The target is a bacterial DNA damage inducible protein.

Target sequence: MRTIAYTTRFKKDVKKIQKSGKDMEKLKTVVRLLEIGEVLPAHYKDHTLLGNYRERRECHIEPDWLLIYKLKGEHIIFERTGTHAELFS

Starting nanobody, numbered sequentially along its chain: QVQLQESGGGTVQPGGSLKLSCSAAPEPGIFIFLMGWFRQAPGQEREFVAGIDWLGTRTYYADSVKGRFTISRDNAMNAVYLQMNSVKAEDTAVYYCAASEKWRVEAFIRNPQYWGQGTQVTVSS

Modelled complex:
Amino acid sequence: MRTIAYTTRFKKDVKKIQKSGKDMEKLKTVVRLLEIGEVLPAHYKDHTLLGNYRERRECHIEPDWLLIYKLKGEHIIFERTGTHAELFS
Amino acid sequence: QVQLQESGGGTVQPGGSLKLSCSAAPEPGIFIFLMGWFRQAPGQEREFVAGIDWLGTRTYYADSVKGRFTISRDNAMNAVYLQMNSVKAEDTAVYYCAASEKWRVEAFIRNPQYWGQGTQVTVSS
């Protein structure tokens, strides 16, 4: 089971996503899988990122609902969640 | 605004068990990170009993209940449970469900933002 951290930006993103009416259980499911160290099912399309998010990973909670996180040994840091437009514009 | 409703209170014999339930109904835009239980005996200050995070994987207990009480949650139903085992007379109190948007457990233990109405637990022979 990994040690979890959340960035300040992630906390704000989560509040925004909840306010928008998204199904928060989908986010909780993915976060819980990552916390315990399970390999994500293929449909989440988990992969590494480049550029400004180098050394981070991205997965798709929904086609346009992303989760950006960083693995650092036994630590996982949740950094961002939201739409492509919100995260990459 | 968060509506919290407790249930499951009642009378139990020393050494017995009781399960408390709490459901939360937060308004849109309110994200509850921590939920848990506090209790208040007559003439005493309200004290922390147990807490659980939004994932249901991180739990916190007061020393006085550790090993006897178990907190759990059903994320799909947004419900939190307190399983009370090996109860003692000193566990007699009004038990309050509580919730907080704040992400720090120390802030929750000191002063959570939202409270239920309370449910009486009485341990008597």

All structures and binding effects described here are computed predictions rather than measurements.

## Trial 1

The binder's glycine 29 changes to phenylalanine, phenylalanine 33 to histidine, and arginine 58 to tyrosine. The bottom line is far poorer predicted binding, so the starting design remains the incumbent, the best so far.

Originally, Gly29 in CDR1 grazes target Lys15, Gln18 and Lys19, while Phe33 rests on target Tyr6. Arg58 in CDR2 hydrogen-bonds to the target's Arg2 backbone and forms a salt bridge with its Glu35. The variant cannot be placed reliably, and no single change can be blamed.

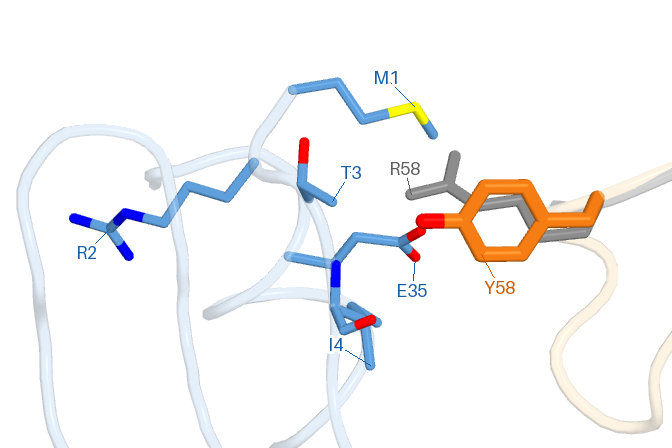
Arginine 58 to tyrosine, overlaid on the earlier pose, with the old side chain gray, the new one orange, and target residues including Arg2 and Glu35 blue. Here and below, any dashes link polar atoms that lie close in one sampled model; the description keeps to bonds found in a majority of the models.

## Trial 2

Aspartate 53 changes to asparagine, leucine 55 to valine, and asparagine 111 to serine. The thing to know is that together they strengthen the predicted interaction, giving a new incumbent.

In CDR2, Val55 keeps leucine's contacts with target Lys28 and Val31 and trades a backbone hydrogen bond to target Arg32 for packing. Asn53 brushes target Tyr6 and Glu35, so removing a negative charge near that glutamate may help. Position 111 makes no lasting contact in either form. Elsewhere, binder Trp54 gains target Phe10, and binder Arg58 gains target Met1 but loses its salt bridge.

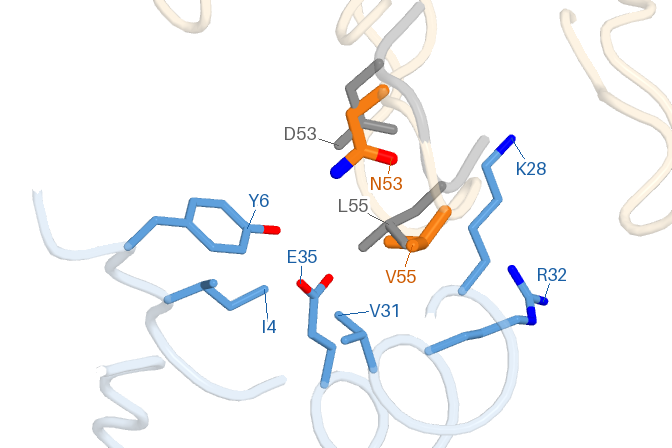
Leucine 55 to valine and aspartate 53 to asparagine, with target Tyr6, Lys28, Val31, Arg32 and Glu35.

## Trial 3

Proline 28 changes to isoleucine, glycine 29 to methionine, and isoleucine 30 to leucine. Predicted target engagement is greatly reduced relative to the incumbent, which stays.

This CDR1 segment lies lightly against target Gln18, with a hydrogen bond from the binder's Gly29 backbone. The variant has no dependable pose. Replacing both a rigid proline and a flexible glycine may reshape the loop.

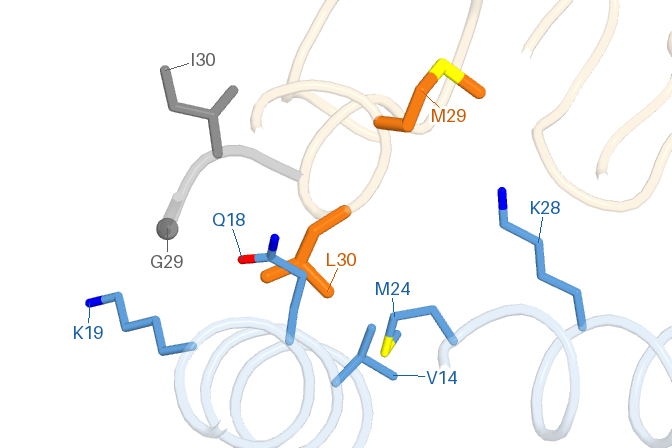
Isoleucine 30 to leucine and glycine 29 to methionine, overlaid on the earlier pose near target Val14, Gln18 and Lys19.

## Trial 4

When introduced into this binder, tryptophan 103 to tyrosine improves predicted binding, and it is carried forward.

The CDR3 tryptophan lies against target Tyr6 and Lys11, whereas the smaller tyrosine meets target Ala5 and Tyr6. Binder Phe33 shifts from target Tyr6 to Lys11. In CDR2, Asn53 gains a hydrogen bond to target Glu35 and Thr57 reaches target Ile36, although Trp54 leaves target Phe10. The benefit may come from this wider resettling.

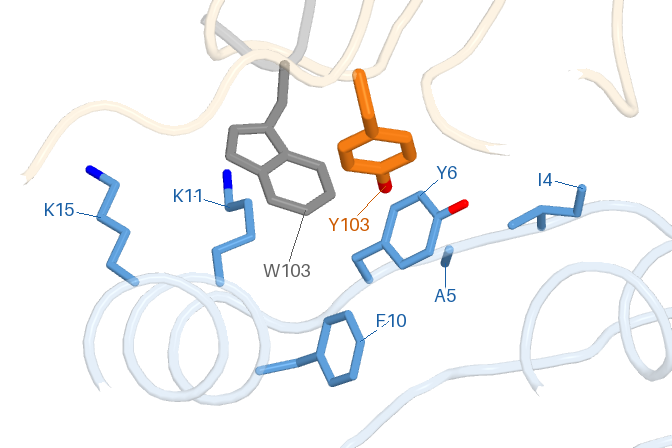
Tryptophan 103 to tyrosine, with target Ala5, Tyr6 and Lys11.

## Trial 5

Once valine 55 is changed back to leucine, the predicted interaction is severely undermined. The incumbent keeps valine.

Leucine still touches target Lys28, Val31 and Arg32, and both its backbone hydrogen bond and the binder's Arg58 salt bridge return. However, binder Asn53 loses its bond to target Glu35, Thr57 leaves target Ile36, and Arg58 leaves target Ile4. The longer side chain probably disturbs how CDR2 sits on the helix.

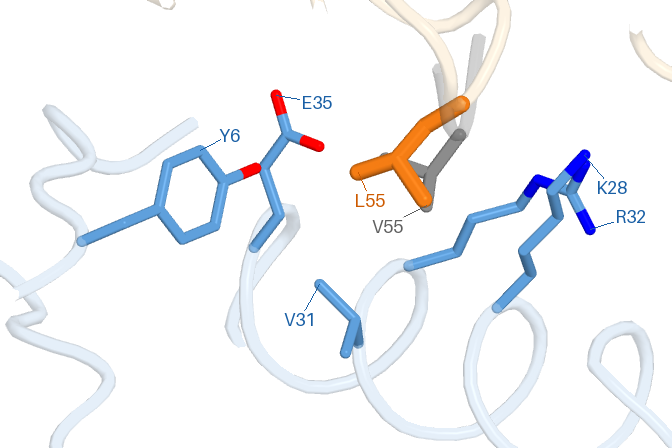
Valine 55 to leucine, with target Lys28, Val31, Arg32 and Glu35.

## Trial 6

Isoleucine 30 changes to leucine, asparagine 53 to tyrosine, and valine 55 to alanine. The net result is much poorer predicted binding, and the incumbent stands.

No reliable complex emerges. Ile30 only skims target Gln18, so CDR2 is the likelier source of trouble: tyrosine puts a bulky ring where asparagine bonds to target Glu35, and alanine offers less surface to target Lys28, Val31 and Arg32.

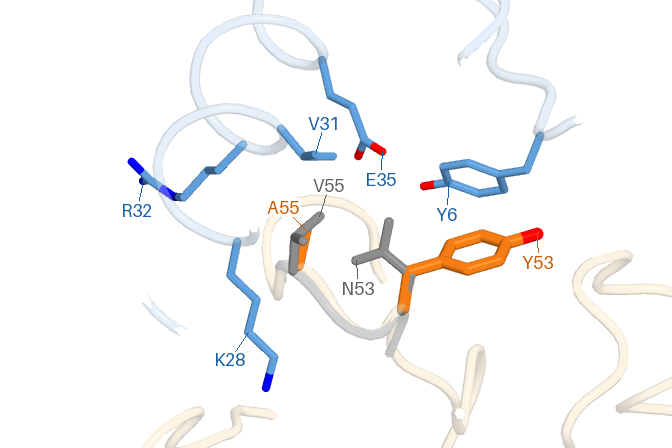
Valine 55 to alanine and asparagine 53 to tyrosine, overlaid on the earlier pose near target Tyr6, Val31 and Glu35.

## Trial 7

Threonine 57 changes to arginine, glutamate 101 to alanine, and tyrosine 103 to leucine. The main point is that the set greatly weakens the modelled interaction, so it is dropped.

In the incumbent, Thr57 hydrogen-bonds to target Glu35, Glu101 forms a salt bridge with target Lys15, and Tyr103 covers target Ala5 and Tyr6. Alanine cannot pair charges and leucine lacks a ring, but without a trustworthy pose these remain only possible causes.

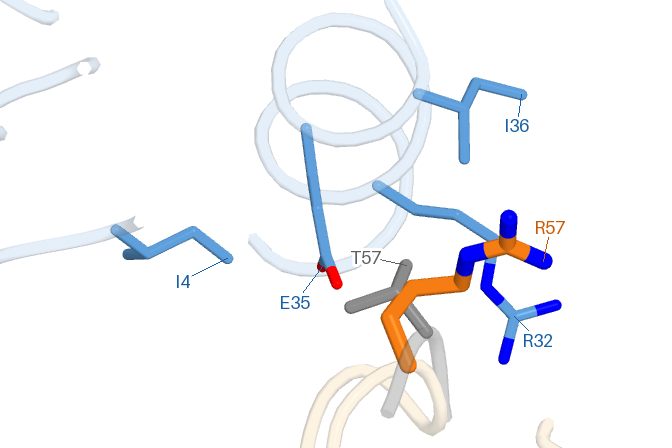
Threonine 57 to arginine, with target Arg32, Glu35 and Ile36.

## Trial 8

Phenylalanine 31 changes to tyrosine, valine 55 to leucine, and tyrosine 103 to histidine. Computed target engagement falls far below the incumbent's, and none is kept.

Tyr31 retains target Val14, Gln18 and Met24 but loses Lys15, while His103 retains target Tyr6 but loses Ala5. With Leu55 present, binder Asn53 again loses its bond to target Glu35, and binder Trp54 also leaves target Val31. Leucine alone is costly in trial 5, so the other changes cannot be judged here.

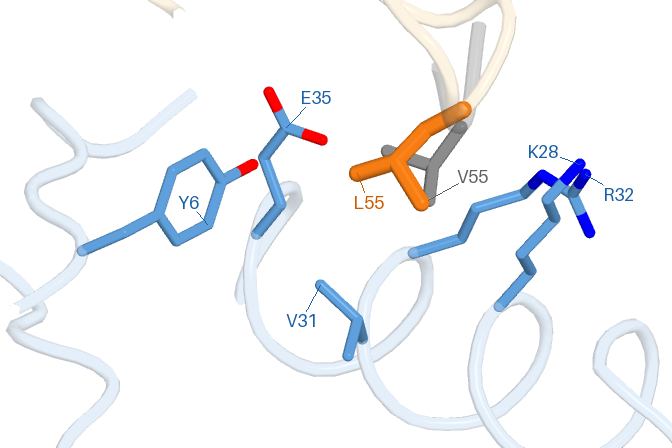
Valine 55 to leucine, with target Tyr6, Lys28, Val31, Arg32 and Glu35.

## Trial 9

Introduced alone, asparagine 53 to histidine sharply impairs predicted binding. Asparagine stays.

Histidine gives up the hydrogen bond to target Glu35, instead contacting target Ile4 and Tyr6 and hydrogen-bonding to the latter. Binder Thr57 stops packing against Glu35, although the binder's Arg58 salt bridge returns. The new contacts apparently cannot replace a compact amide bonded to that glutamate.

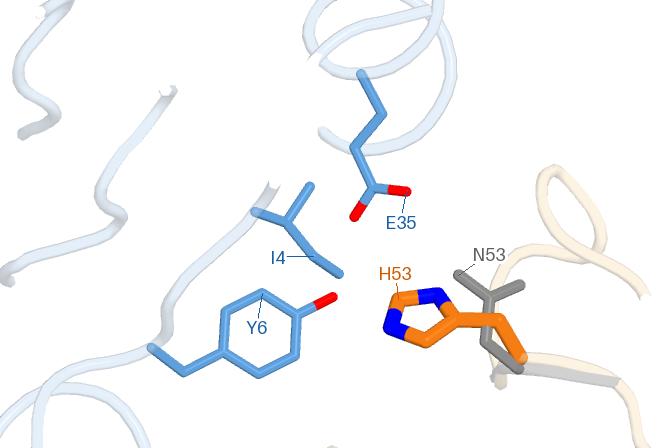
Asparagine 53 to histidine, with target Ile4, Tyr6 and Glu35.

## Trial 10

Once phenylalanine 31 is changed to leucine, the predicted interaction is roughly preserved, and the incumbent remains.

Leucine holds target Val14 and Lys15 but no longer packs against target Gln18 or Met24. Binder Phe33 and Tyr103 pick up target Tyr6 and Lys11 respectively, while binder Trp54 loses target Leu27. A smaller hydrophobic side chain seems sufficient here.

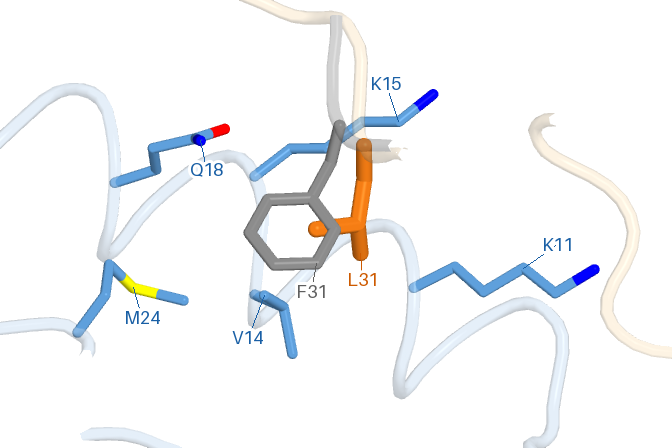
Phenylalanine 31 to leucine, with target Val14, Lys15, Gln18 and Met24.

## Trial 11

Isoleucine 30 changes to proline, arginine 58 to serine, and glutamate 101 to aspartate. The upshot is poorer predicted binding, so the incumbent is unchanged.

Arg58 lies along target Met1 and Ile4 and bonds to the target's Arg2 backbone, whereas serine merely grazes Ile4. Aspartate keeps the negative charge but loses the salt bridge to target Lys15. Position 30 stays peripheral. Shortened reach at 58 and 101 is a plausible explanation, though neither is isolated.

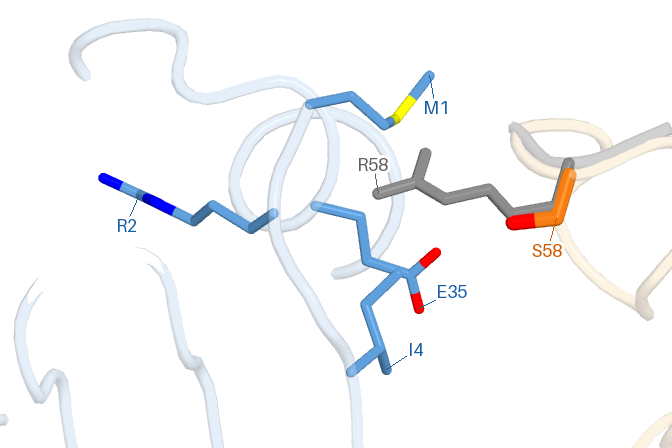
Arginine 58 to serine, with target Met1, Arg2, Ile4 and Glu35.

## Trial 12

The thing to know about phenylalanine 33 to tyrosine is that it leaves the predicted interaction about the same. The incumbent keeps phenylalanine.

Tyrosine maintains the contact with target Lys11 and adds one with target Tyr6. Its hydroxyl makes no hydrogen bond to the target, which may explain why the two rings serve equally well.

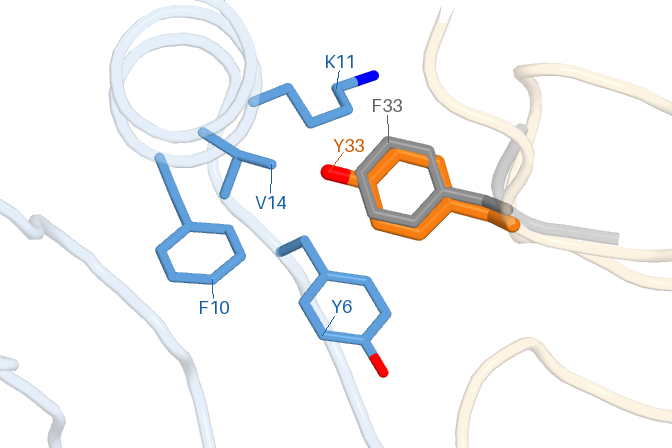
Phenylalanine 33 to tyrosine, with target Tyr6, Phe10, Lys11 and Val14.

## Trial 13

Isoleucine 30 changes to valine, valine 55 to leucine, and phenylalanine 108 to arginine. The effect on predicted target engagement is a large reduction, and the incumbent holds.

Position 30 still brushes target Gln18, and position 108 has no stable target contact before or after. Leu55 again comes with the loss of the bond from binder Asn53 to target Glu35, while binder Thr57 loses packing against target Glu35 and Ile36. The resemblance to trial 5 implicates leucine without clearing the other changes.

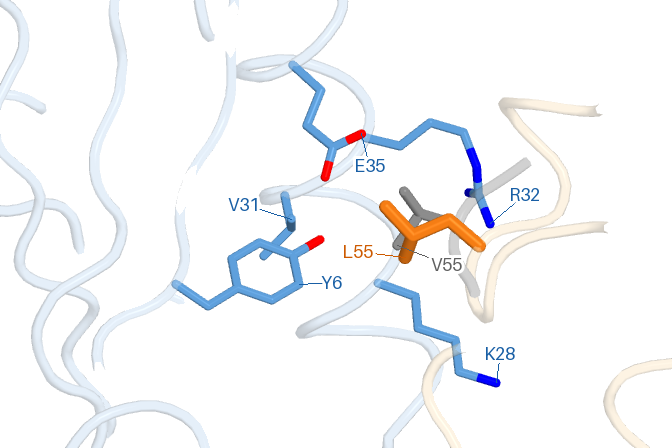
Valine 55 to leucine, beside target Lys28, Val31, Arg32 and Glu35.

## Trial 14

When introduced into the incumbent, valine 55 to isoleucine severely impairs predicted binding and is not kept.

Isoleucine contacts target Lys28 and Val31 and makes the backbone hydrogen bond to target Arg32. As with leucine, binder Asn53 loses its bond to target Glu35, and binder Thr57 and Arg58 lose target Ile36 and Ile4. Because isoleucine shares valine's beta branching, the extra carbon is the likely problem.

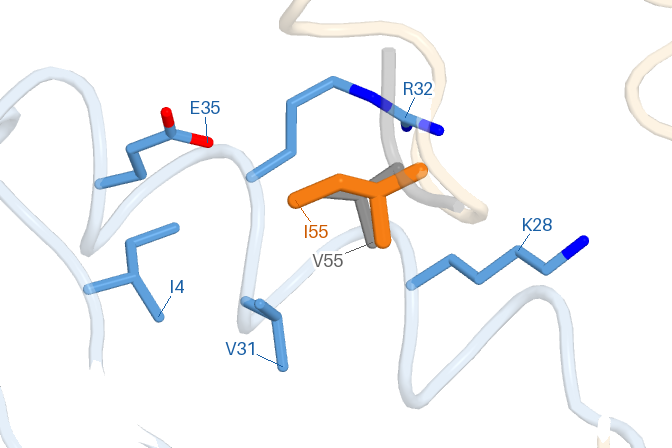
Valine 55 to isoleucine, with target Lys28, Val31, Arg32 and Glu35.

## Trial 15

Once glycine 29 is changed to tyrosine, the modelled interaction is greatly weakened. Glycine stays.

The glycine sits lightly beside target Lys15 and Lys19, but the tyrosine lands on target Val31 and Arg32 with the binder in a different pose. The original arrangement may lack room for a ring, or may need glycine's backbone freedom. Either reading fits the bulky replacements in trials 1 and 3.

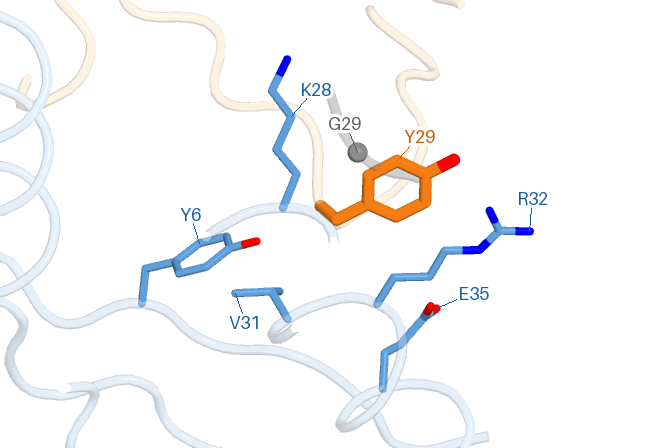
Glycine 29 to tyrosine, with the old binder overlaid on the new pose near target Val31 and Arg32.

## Trial 16

Isoleucine 30 changes to leucine, threonine 57 to phenylalanine, and arginine 58 to lysine. The bottom line is much poorer predicted binding, leaving the incumbent in place.

Phe57 keeps threonine's packing partners and adds target Met1, but cannot hydrogen-bond to target Glu35. Lys58 retains target Ile4 while losing target Met1 and the bond to the Arg2 backbone. Position 30 remains marginal. The lost hydrogen bonds may outweigh the added nonpolar surface.

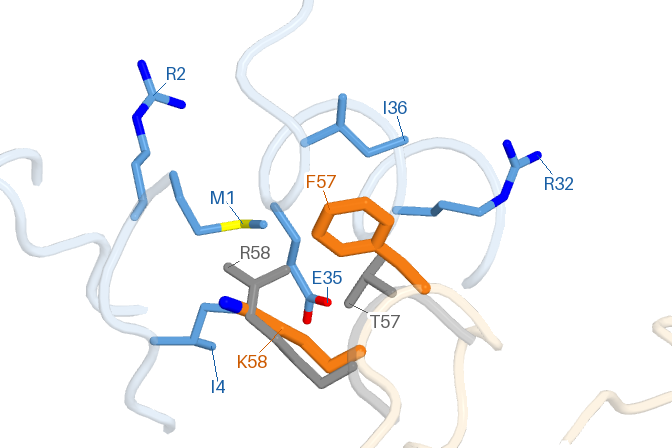
Threonine 57 to phenylalanine and arginine 58 to lysine, with target Met1, Arg2, Ile4, Glu35 and Ile36.

## Trial 17

Threonine 57 changes to serine, lysine 102 to asparagine, and valine 105 to proline. The main point is that the set strengthens the predicted interaction, and all three changes enter the incumbent.

Serine sheds threonine's packing against target Arg32, Glu35 and Ile36 but keeps the hydrogen bond to Glu35, and binder Trp54 regains target Phe10. Positions 102 and 105 make no persistent target contact in either design. A smaller residue may let CDR2 settle, or proline may stiffen CDR3, but the contacts do not decide the matter.

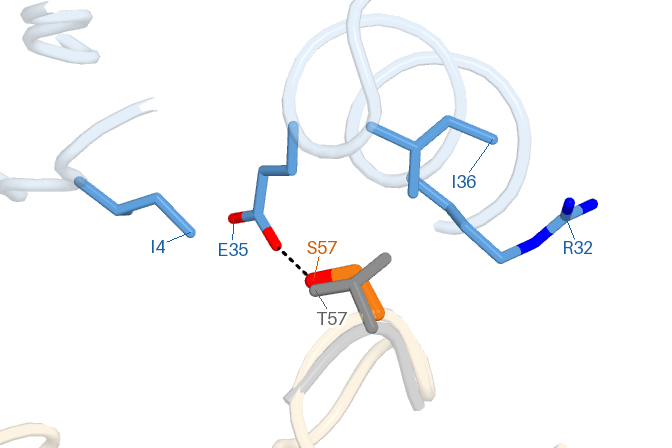
Threonine 57 to serine, with target Arg32, Glu35 and Ile36.

## Trial 18

Tyrosine 103 changes back to tryptophan. Predicted target engagement is comparable to the incumbent's, and tyrosine is retained.

Tryptophan now keeps target Ala5 and Tyr6 and adds target Ile4, rather than leaning on target Lys11 as it did earlier. Tyrosine's advantage in trial 4 therefore seems to depend on the surrounding sequence.

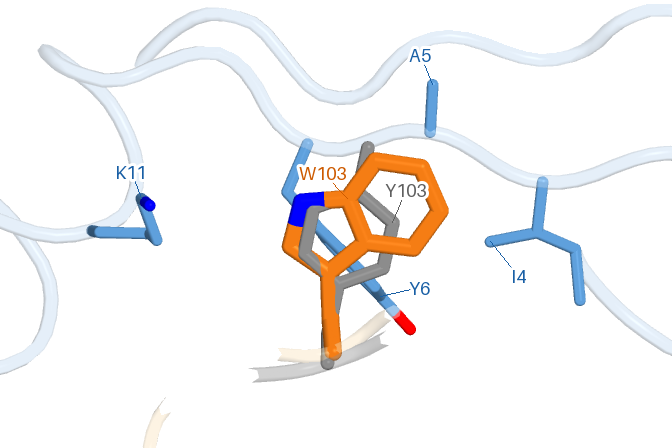
Tyrosine 103 to tryptophan, with target Ile4, Ala5, Tyr6 and Lys11.

## What the predictions favor

The best design comes from trial 17 and is predicted to bind far better than the start, in a confidently modelled complex. Its new residues are Asn53, Val55, Ser57, Asn102, Tyr103, Pro105 and Ser111.

Final sequence: QVQLQESGGGTVQPGGSLKLSCSAAPEPGIFIFLMGWFRQAPGQEREFVAGINWVGSRTYYADSVKGRFTISRDNAMNAVYLQMNSVKAEDTAVYYCAASENYRPEAFIRSPQYWGQGTQVTVSS

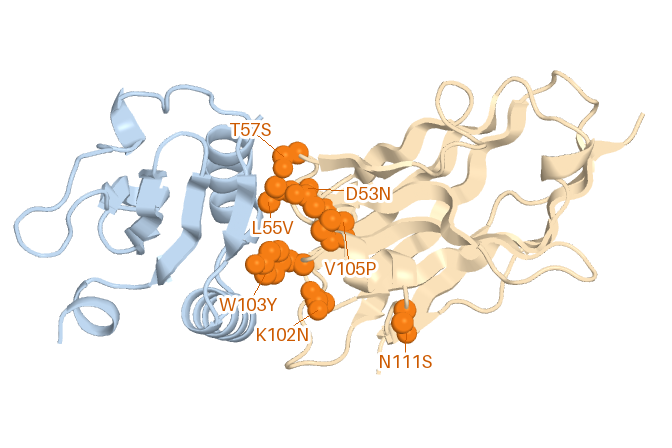
The final complex, with the target pale blue, the binder pale orange, and side chains that differ from the start as orange spheres.

The predictions favor a closely fitted CDR2. Binder Trp54, never varied, hydrogen-bonds to target Tyr6 and nestles among target Phe10, Leu27, Lys28 and Val31. Beside it, valine is preferred at 55, with small hydrogen-bond donors facing target Glu35: asparagine at 53 and serine or threonine at 57. Arginine at 58 reaches the target's N-terminal residues, and glutamate at 101 pairs with target Lys15, although both are tested only in combinations.

The flanking positions are more tolerant, accepting phenylalanine or leucine at 31, phenylalanine or tyrosine at 33, and tyrosine or tryptophan at 103. The predictions argue against bulk at binder position 29, a ring at 53, and leucine or isoleucine at 55. They also caution against trusting an added contact, since several variants restore a salt bridge to target Glu35 while losing the binder's Asn53 hydrogen bond, and all of these are predicted to bind far worse.